A single tryptophan, close to the end of the chain, marks one edge of the site on this target, a plasmid stabilization protein from Campylobacterales. Beside it lie strands bearing leucines, bordered by charged residues. The binder is a helical miniprotein of 70 residues. All structures and effects on binding described here come from prediction, and none from laboratory measurement.

Target sequence: MRIRRSSRFENELGEIIDYIAKDKKSAAKAFNRNLQSAIEKLIEHPSKGRLSEDGYRELVHKGYTVPYLIDDEVILILGIFNQNEWKQK

Starting binder: MSRAERRRIRRLIFELFEEAGRLIAAAKRIRRRGGRKASPADIEILRRAFAPRYSPAWREKVLSLLRLLR

The predicted pose of the binder on its target:
């Protein structure tokens, strides 16, 4: 099992980190560190994220949703979104 | 549906997110070539074109591929 992160995930994560860092840079560093640790734990437990009704899995972290797919030996990290931006209301 | 077909569909879904990310990142970098950076408003317009909440068409592309895996 290995992790592959999309460019969308990287770009949106950068925006989230910058947003947090405007308030407190140490909090932004801690957020990224804890998020990456949670993502890396999927290597040992690929099905830890909730299976959505639409068939993708979700890892929830600090009010953000990380949608992902399991593709044989690869976990495909699709993005990271605020819950209001990901789900249709 | 075969395992290979399911893998291709999953990779097509990933490519939708990959393309969106590359376009947003490229827009952020264009300023160096043109001498003026893209405004925050221009970047936000592009981000919304690939956001599920603001672009039902893009969201539907993702969901239609996911339905093929069911």
């Amino acid at each position: 099992m290995r992790i592959r992160r999309s460019s969308r995930f990287e770009n949106e994560l950068g925006e989230i980190i910058d947003y947090i860092a405007k308030d407190k840079k140490s909090a932004a560093k801690a957020f990224n560190r804890n998020l990456q640790s949670a993502i890396e734990k999927l290597i040992e437990h690929p099905s830890k994220g909730r299976l959505s009704e639409d068939g993708y899995r979700e890892l929830v972290h600090k009010g953000y949703t990380v949608p992902y797919l399991i593709d044989d030996e690869v976990i495909l990290i699709l993005g990271i979104f605020n819950q209001n931006e990901w789900k249709q209301k | 549906m075969s395992r290979a077909e399911r893998r291709r569909i999953r990779r097509l879904i990933f490519e939708l997110f990959e393309e969106a990310g590359r376009l947003i990142a490229a827009a952020k970098r264009i300023r160096r070539r043109g001498g003026r950076k893209a405004s925050p408003a221009d970047i936000e317009i592009l981000r919304r074109a690939f956001a599920p909440r603001y672009s039902p068409a893009w969201r539907e592309k993702v969901l239609s591929l996911l339905r093929l895996l069911r």

The binder's first helix lies across the target's strands, while its second and third helices reach the surrounding surface. Each variant carries one replacement and is compared with the parent sequence, the best design up to that point.

F14S replaces a first-helix phenylalanine that rests against target R4, R5, S6, L76 and L78. The predicted result is far poorer binding. No reliable pose emerges, probably because serine cannot reproduce the ring's broad nonpolar contact.

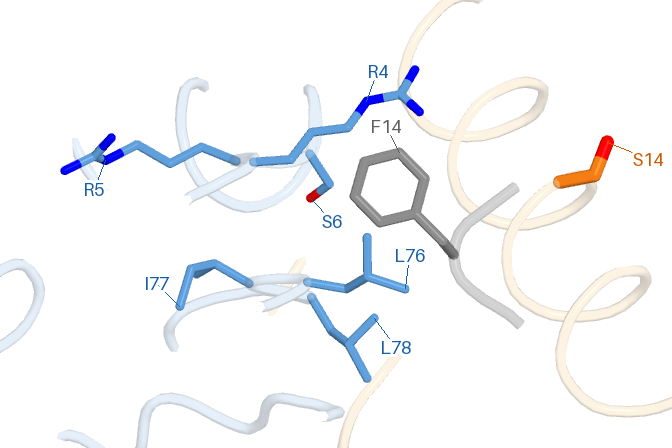
F14S laid onto the parent's pose near target R4, S6, L76 and L78, with the old side chain gray, the new one orange and target residues blue. Dashes in these pictures mark polar contacts in a single prediction; the description keeps to bonds found in a majority of the models.

F17Y adds a hydroxyl to the ring one turn along, which touches target R8, L78, F81 and W86. The binder likely ranks alongside the parent sequence. Tyrosine keeps R8 and L78 but loses F81 and W86, and new contacts from binder E18 and A20 may compensate in this setting.

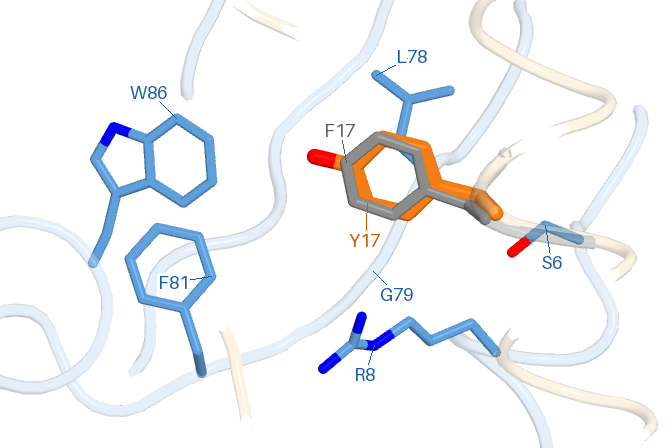
F17Y with target R8, L78, F81 and W86.

R10L removes a first-helix arginine that lies against target L69 and D71, pairs with D71's charge and hydrogen bonds to the I70 backbone. The interface is predicted to bind about as well. Leucine still touches L69 and D71, suggesting that nonpolar contact supplies much of what this position contributes.

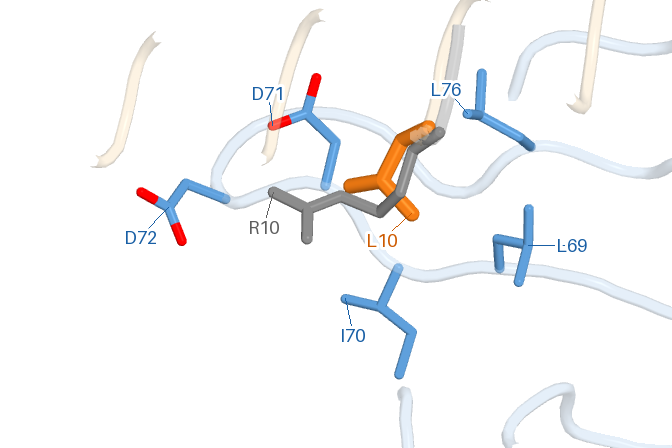
R10L with target L69, I70 and D71.

F17L substitutes a branched side chain for the ring against target R8, L78, F81 and W86. Modelled binding falls steeply. The binder finds no convincing placement, so hydrophobicity alone seems insufficient without the ring's reach and flat face.

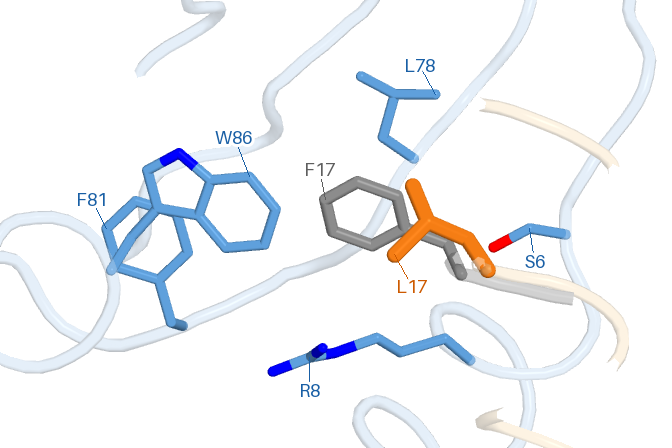
F17L with target R8, L78, F81 and W86.

E18G deletes a first-helix side chain that touches target S7 and hydrogen bonds to it, backbone included. The binder is expected to rank below the parent sequence. Only a backbone bond to S7 remains, and binder F17 loses target F81. The missing polar anchor and glycine's poor helix propensity may both contribute.

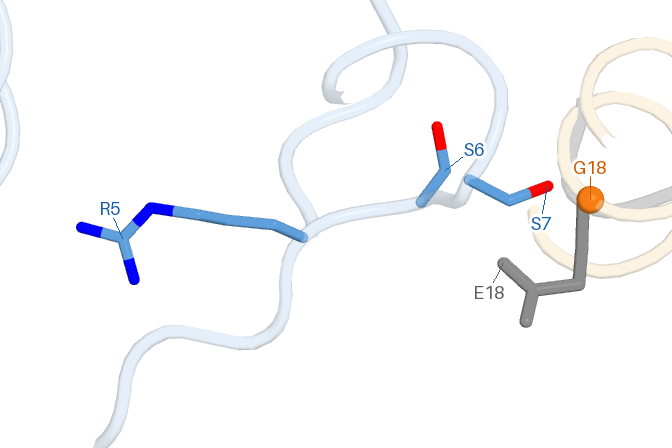
E18G with target R5, S6 and S7.

F14R puts a positive charge where the ring meets target R4, R5, S6, L76 and L78. The interface is computed to bind far worse. Its geometry becomes uncertain, plausibly because arginine suits neither the leucines nor the nearby positive charges.

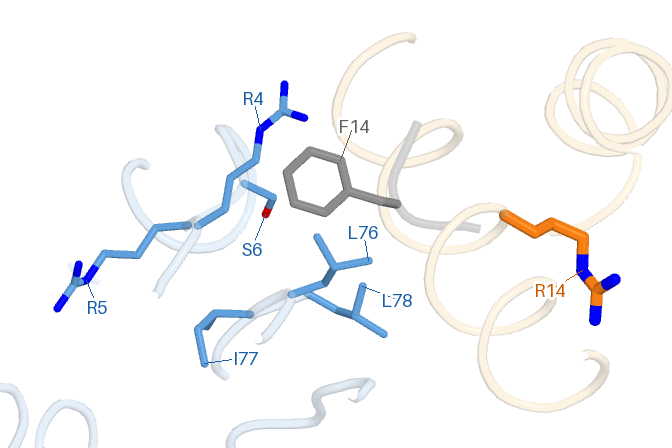
F14R laid onto the parent's pose near target R4, R5, L76 and L78.

R53L changes a second-helix arginine that touches target E85 and hydrogen bonds to the backbones of N84 and E85. The prediction is poorer binding. Leucine instead bonds through its backbone to target R8, while binder P52 loses W86 and binder R47 loses E12. A long polar side chain seems better suited to this acidic neighborhood.

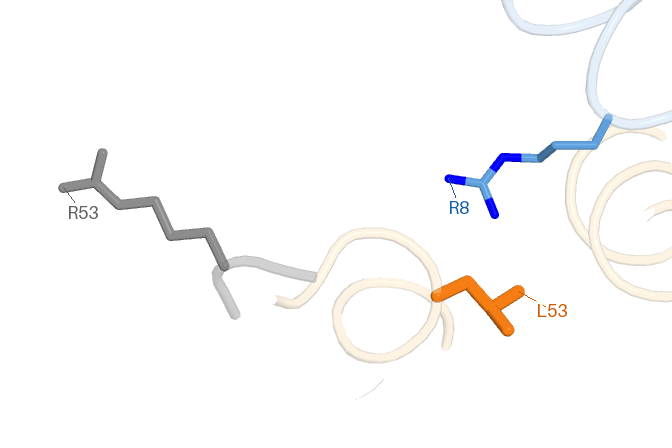
R53L with target R8, the old binder laid onto the new pose.

I13Y enlarges a first-helix residue seated against target L69 and L78. The binder likely ranks far below the parent sequence. No dependable complex is obtained, which suggests that the space beside these leucines cannot accept a bulky ring with a polar tip.

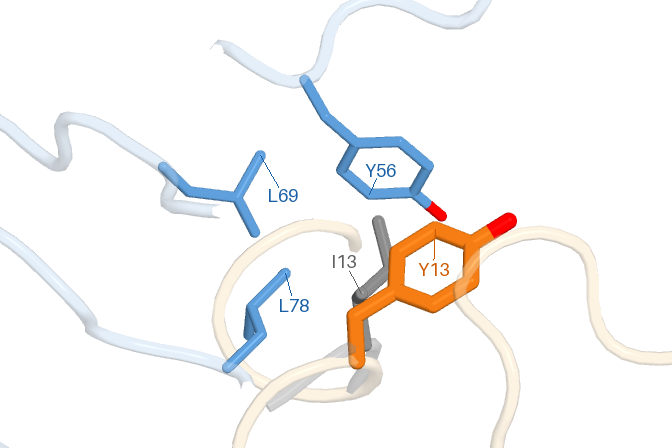
I13Y with target Y56, L69 and L78.

F14Y keeps the ring that contacts target R4, R5, S6, L76 and L78 and adds a hydroxyl. Predicted binding is much weaker. Tyrosine gains a hydrogen bond to the R5 backbone but loses L78, as does binder I13, and binder F17 loses F81. Accommodating the hydroxyl apparently disturbs packing along the helix.

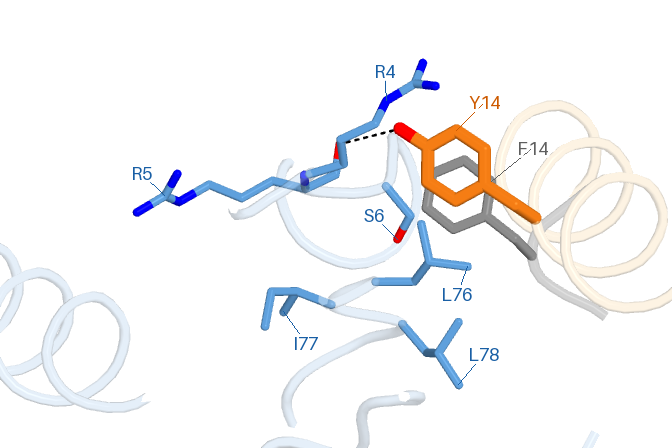
F14Y with target R4, R5, S6, L76 and L78.

R10E reverses the charge of the residue touching target L69, I70 and D71. The modelled outcome is a large loss of binding. No pose is well supported. Since neutral leucine is tolerated, repulsion from target D71 and D72 is a likelier cause than the missing salt bridge.

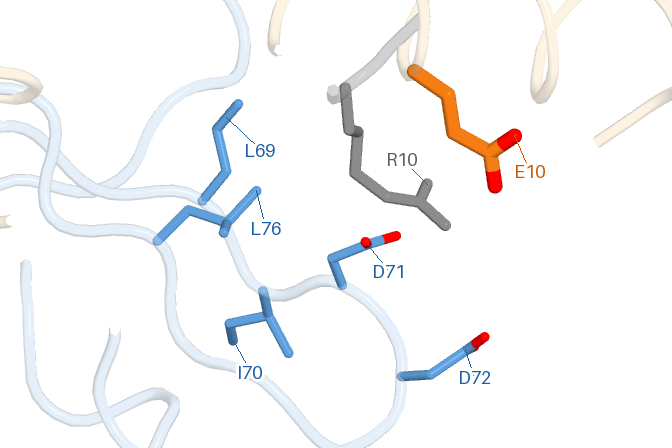
R10E laid onto the parent's pose near target L69, D71 and D72.

F14H offers a smaller, polar ring in place of the one against target R4, R5, S6, L76 and L78. The binder is expected to fall well below the parent sequence. It cannot be placed with confidence, so aromatic character alone appears inadequate here.

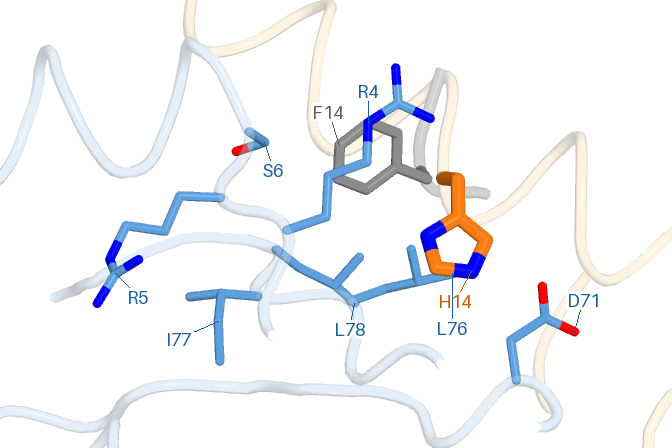
F14H laid onto the parent's pose near target R4, S6, L76 and L78.

R47K exchanges one positive residue for another in the second helix, where arginine forms a salt bridge with target E12. The interface is predicted to bind much as before. Lysine pairs with both E12 and E15, and the conserved charge probably explains the tolerance.

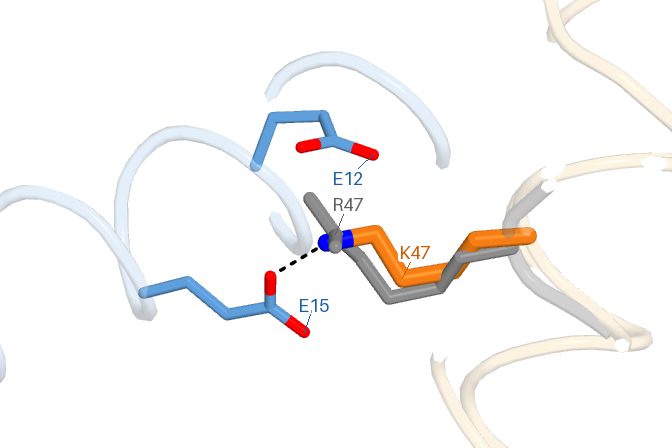
R47K with target E12 and E15.

R70Q neutralizes the binder's C-terminal side chain, which touches and forms a salt bridge with target D54 and hydrogen bonds to the E53 backbone. The predicted result is improved binding. Glutamine makes no persistent contact with the target, so the contacts do not explain the gain. This variant becomes the parent sequence.

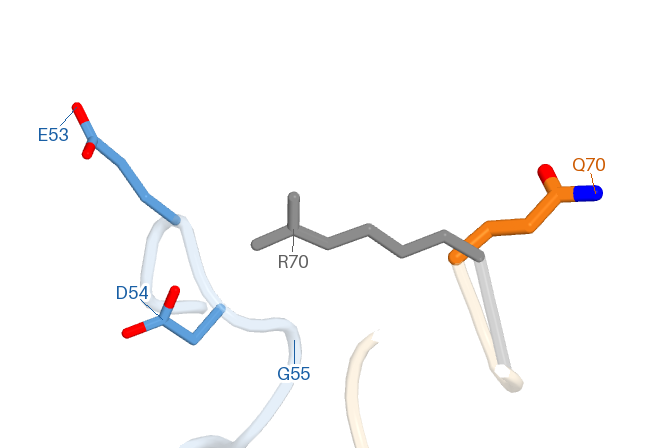
R70Q with target E53, D54 and G55.

F17Y, now in the R70Q background, again alters the ring against target R8, L78, F81 and W86. The binder likely ranks far below the parent sequence. Tyrosine once more retains only R8 and L78, and binder R53 loses its backbone bond to target E85. The earlier gains at binder E18 and A20 do not recur, perhaps leaving the loss uncompensated, though the contacts do not establish why the backgrounds differ.

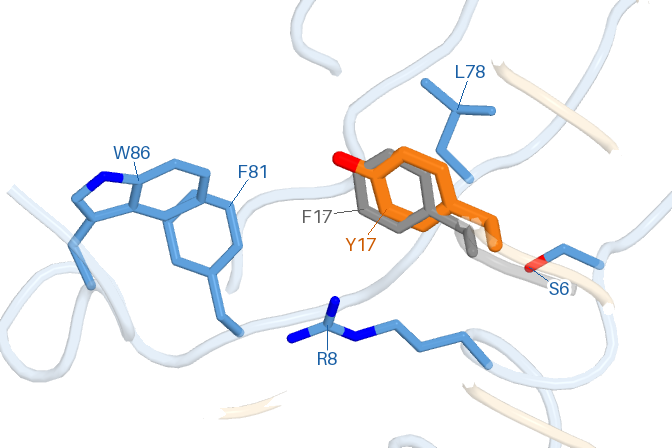
F17Y in the R70Q background with target R8, L78, F81 and W86.

R3D reverses a charge at the start of the first helix, where arginine only grazes target D72. Computed binding is essentially unchanged. Aspartate forms no lasting contact, and this peripheral position presumably lets it avoid the target's acid.

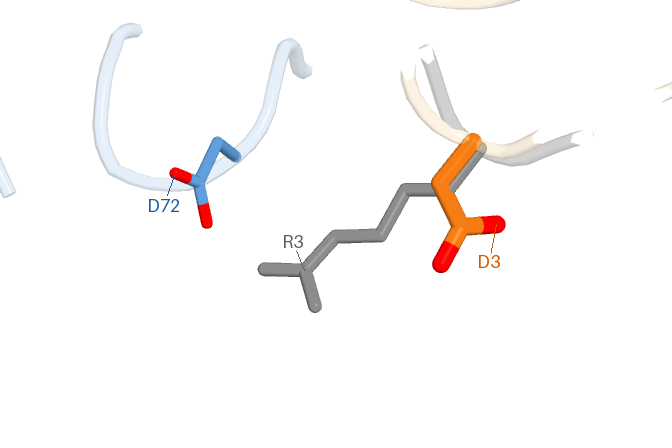
R3D with target D72.

F17I places a beta-branched residue where the ring meets target R8, L78, F81 and W86. The prediction is a severe drop in binding. As with leucine, no credible pose results, probably because a compact aliphatic group cannot span this patch.

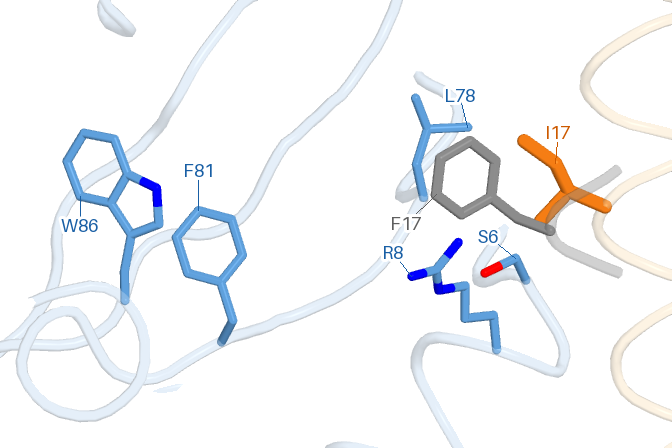
F17I with target R8, L78, F81 and W86.

F14Q introduces a flexible amide at the contact with target R4, R5, S6, L76 and L78. The binder is expected to rank far beneath the parent sequence. Its position is left unresolved, consistent with a need for both the shape and the nonpolar surface of phenylalanine.

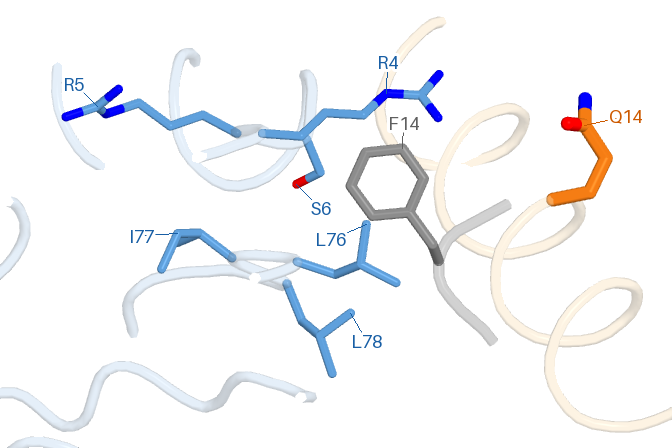
F14Q laid onto the parent's pose near target R4, S6, L76 and L78.

F50H changes a second-helix residue whose backbone hydrogen bonds to target R8. The interface is modelled to bind about equally well. Histidine holds no regular target contact, while binder F17 gains a backbone bond to R8 and loses W86. These shifts may offset one another.

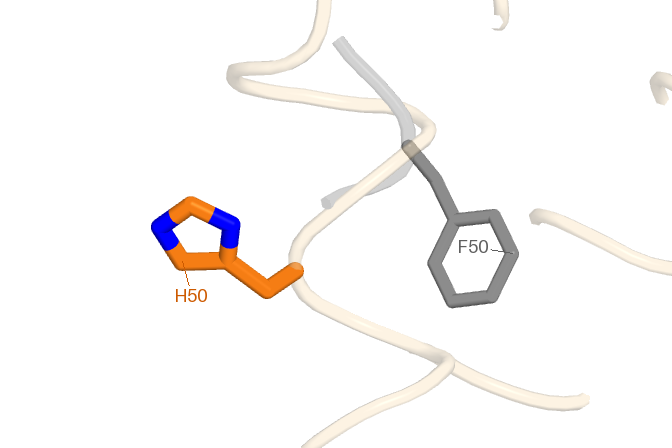
F50H, the old binder laid onto the new pose, with no target residue close enough to draw.

P52A replaces a second-helix proline that rests on target W86. The computed outcome is better binding. The alanine backbone hydrogen bonds to target R8, as does that of binder F17, and binder R53 pairs with target E12. Binder R47 and F50 lose their bonds to E12 and R8, and R53 its backbone bond to E85. Removing proline's constraint may let this segment settle more favorably. The replacement is kept.

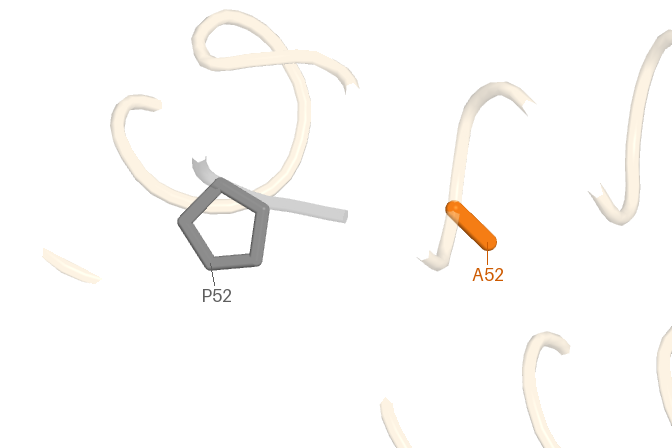
P52A, the old binder laid onto the new pose, with no target residue close enough to draw.

The best design is therefore P52A+R70Q, predicted to bind far better than the starting binder, with a confidently modelled interface.

Final binder: MSRAERRRIRRLIFELFEEAGRLIAAAKRIRRRGGRKASPADIEILRRAFAARYSPAWREKVLSLLRLLQ

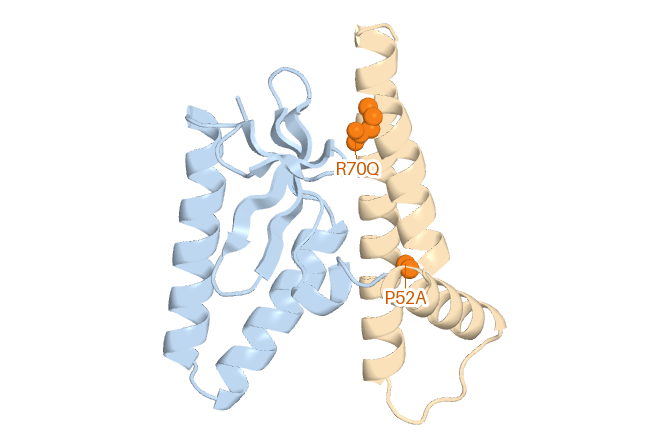
The final complex, with the target pale blue, the binder pale orange and the side chains that differ from the start as orange spheres.

The predictions favor a closely fitted nonpolar core on the binder's first helix: I13 against target L69 and L78, F14 against R4, R5, S6 and L76, and F17 across R8, L78, F81 and W86. They disfavor a bulky ring at 13, every tested substitute at 14, and leucine or isoleucine at 17, where tyrosine is unreliable. Binder position 10 accepts arginine or leucine but not glutamate beside target D71, and glutamate at 18, bonded to target S7, is preferred to glycine.

Away from this core, the predictions favor arginine over leucine at binder position 53, which in the final model pairs with target E12 and E15, and alanine over proline at 52, with its backbone bonded to target R8. Glutamine is preferred at 70, where it reaches the backbones of target E53 and D54 in the final model. Binder positions 3, 47 and 50 tolerate the replacements tried, so the predicted room for change lies around the edges, with the central packing left intact.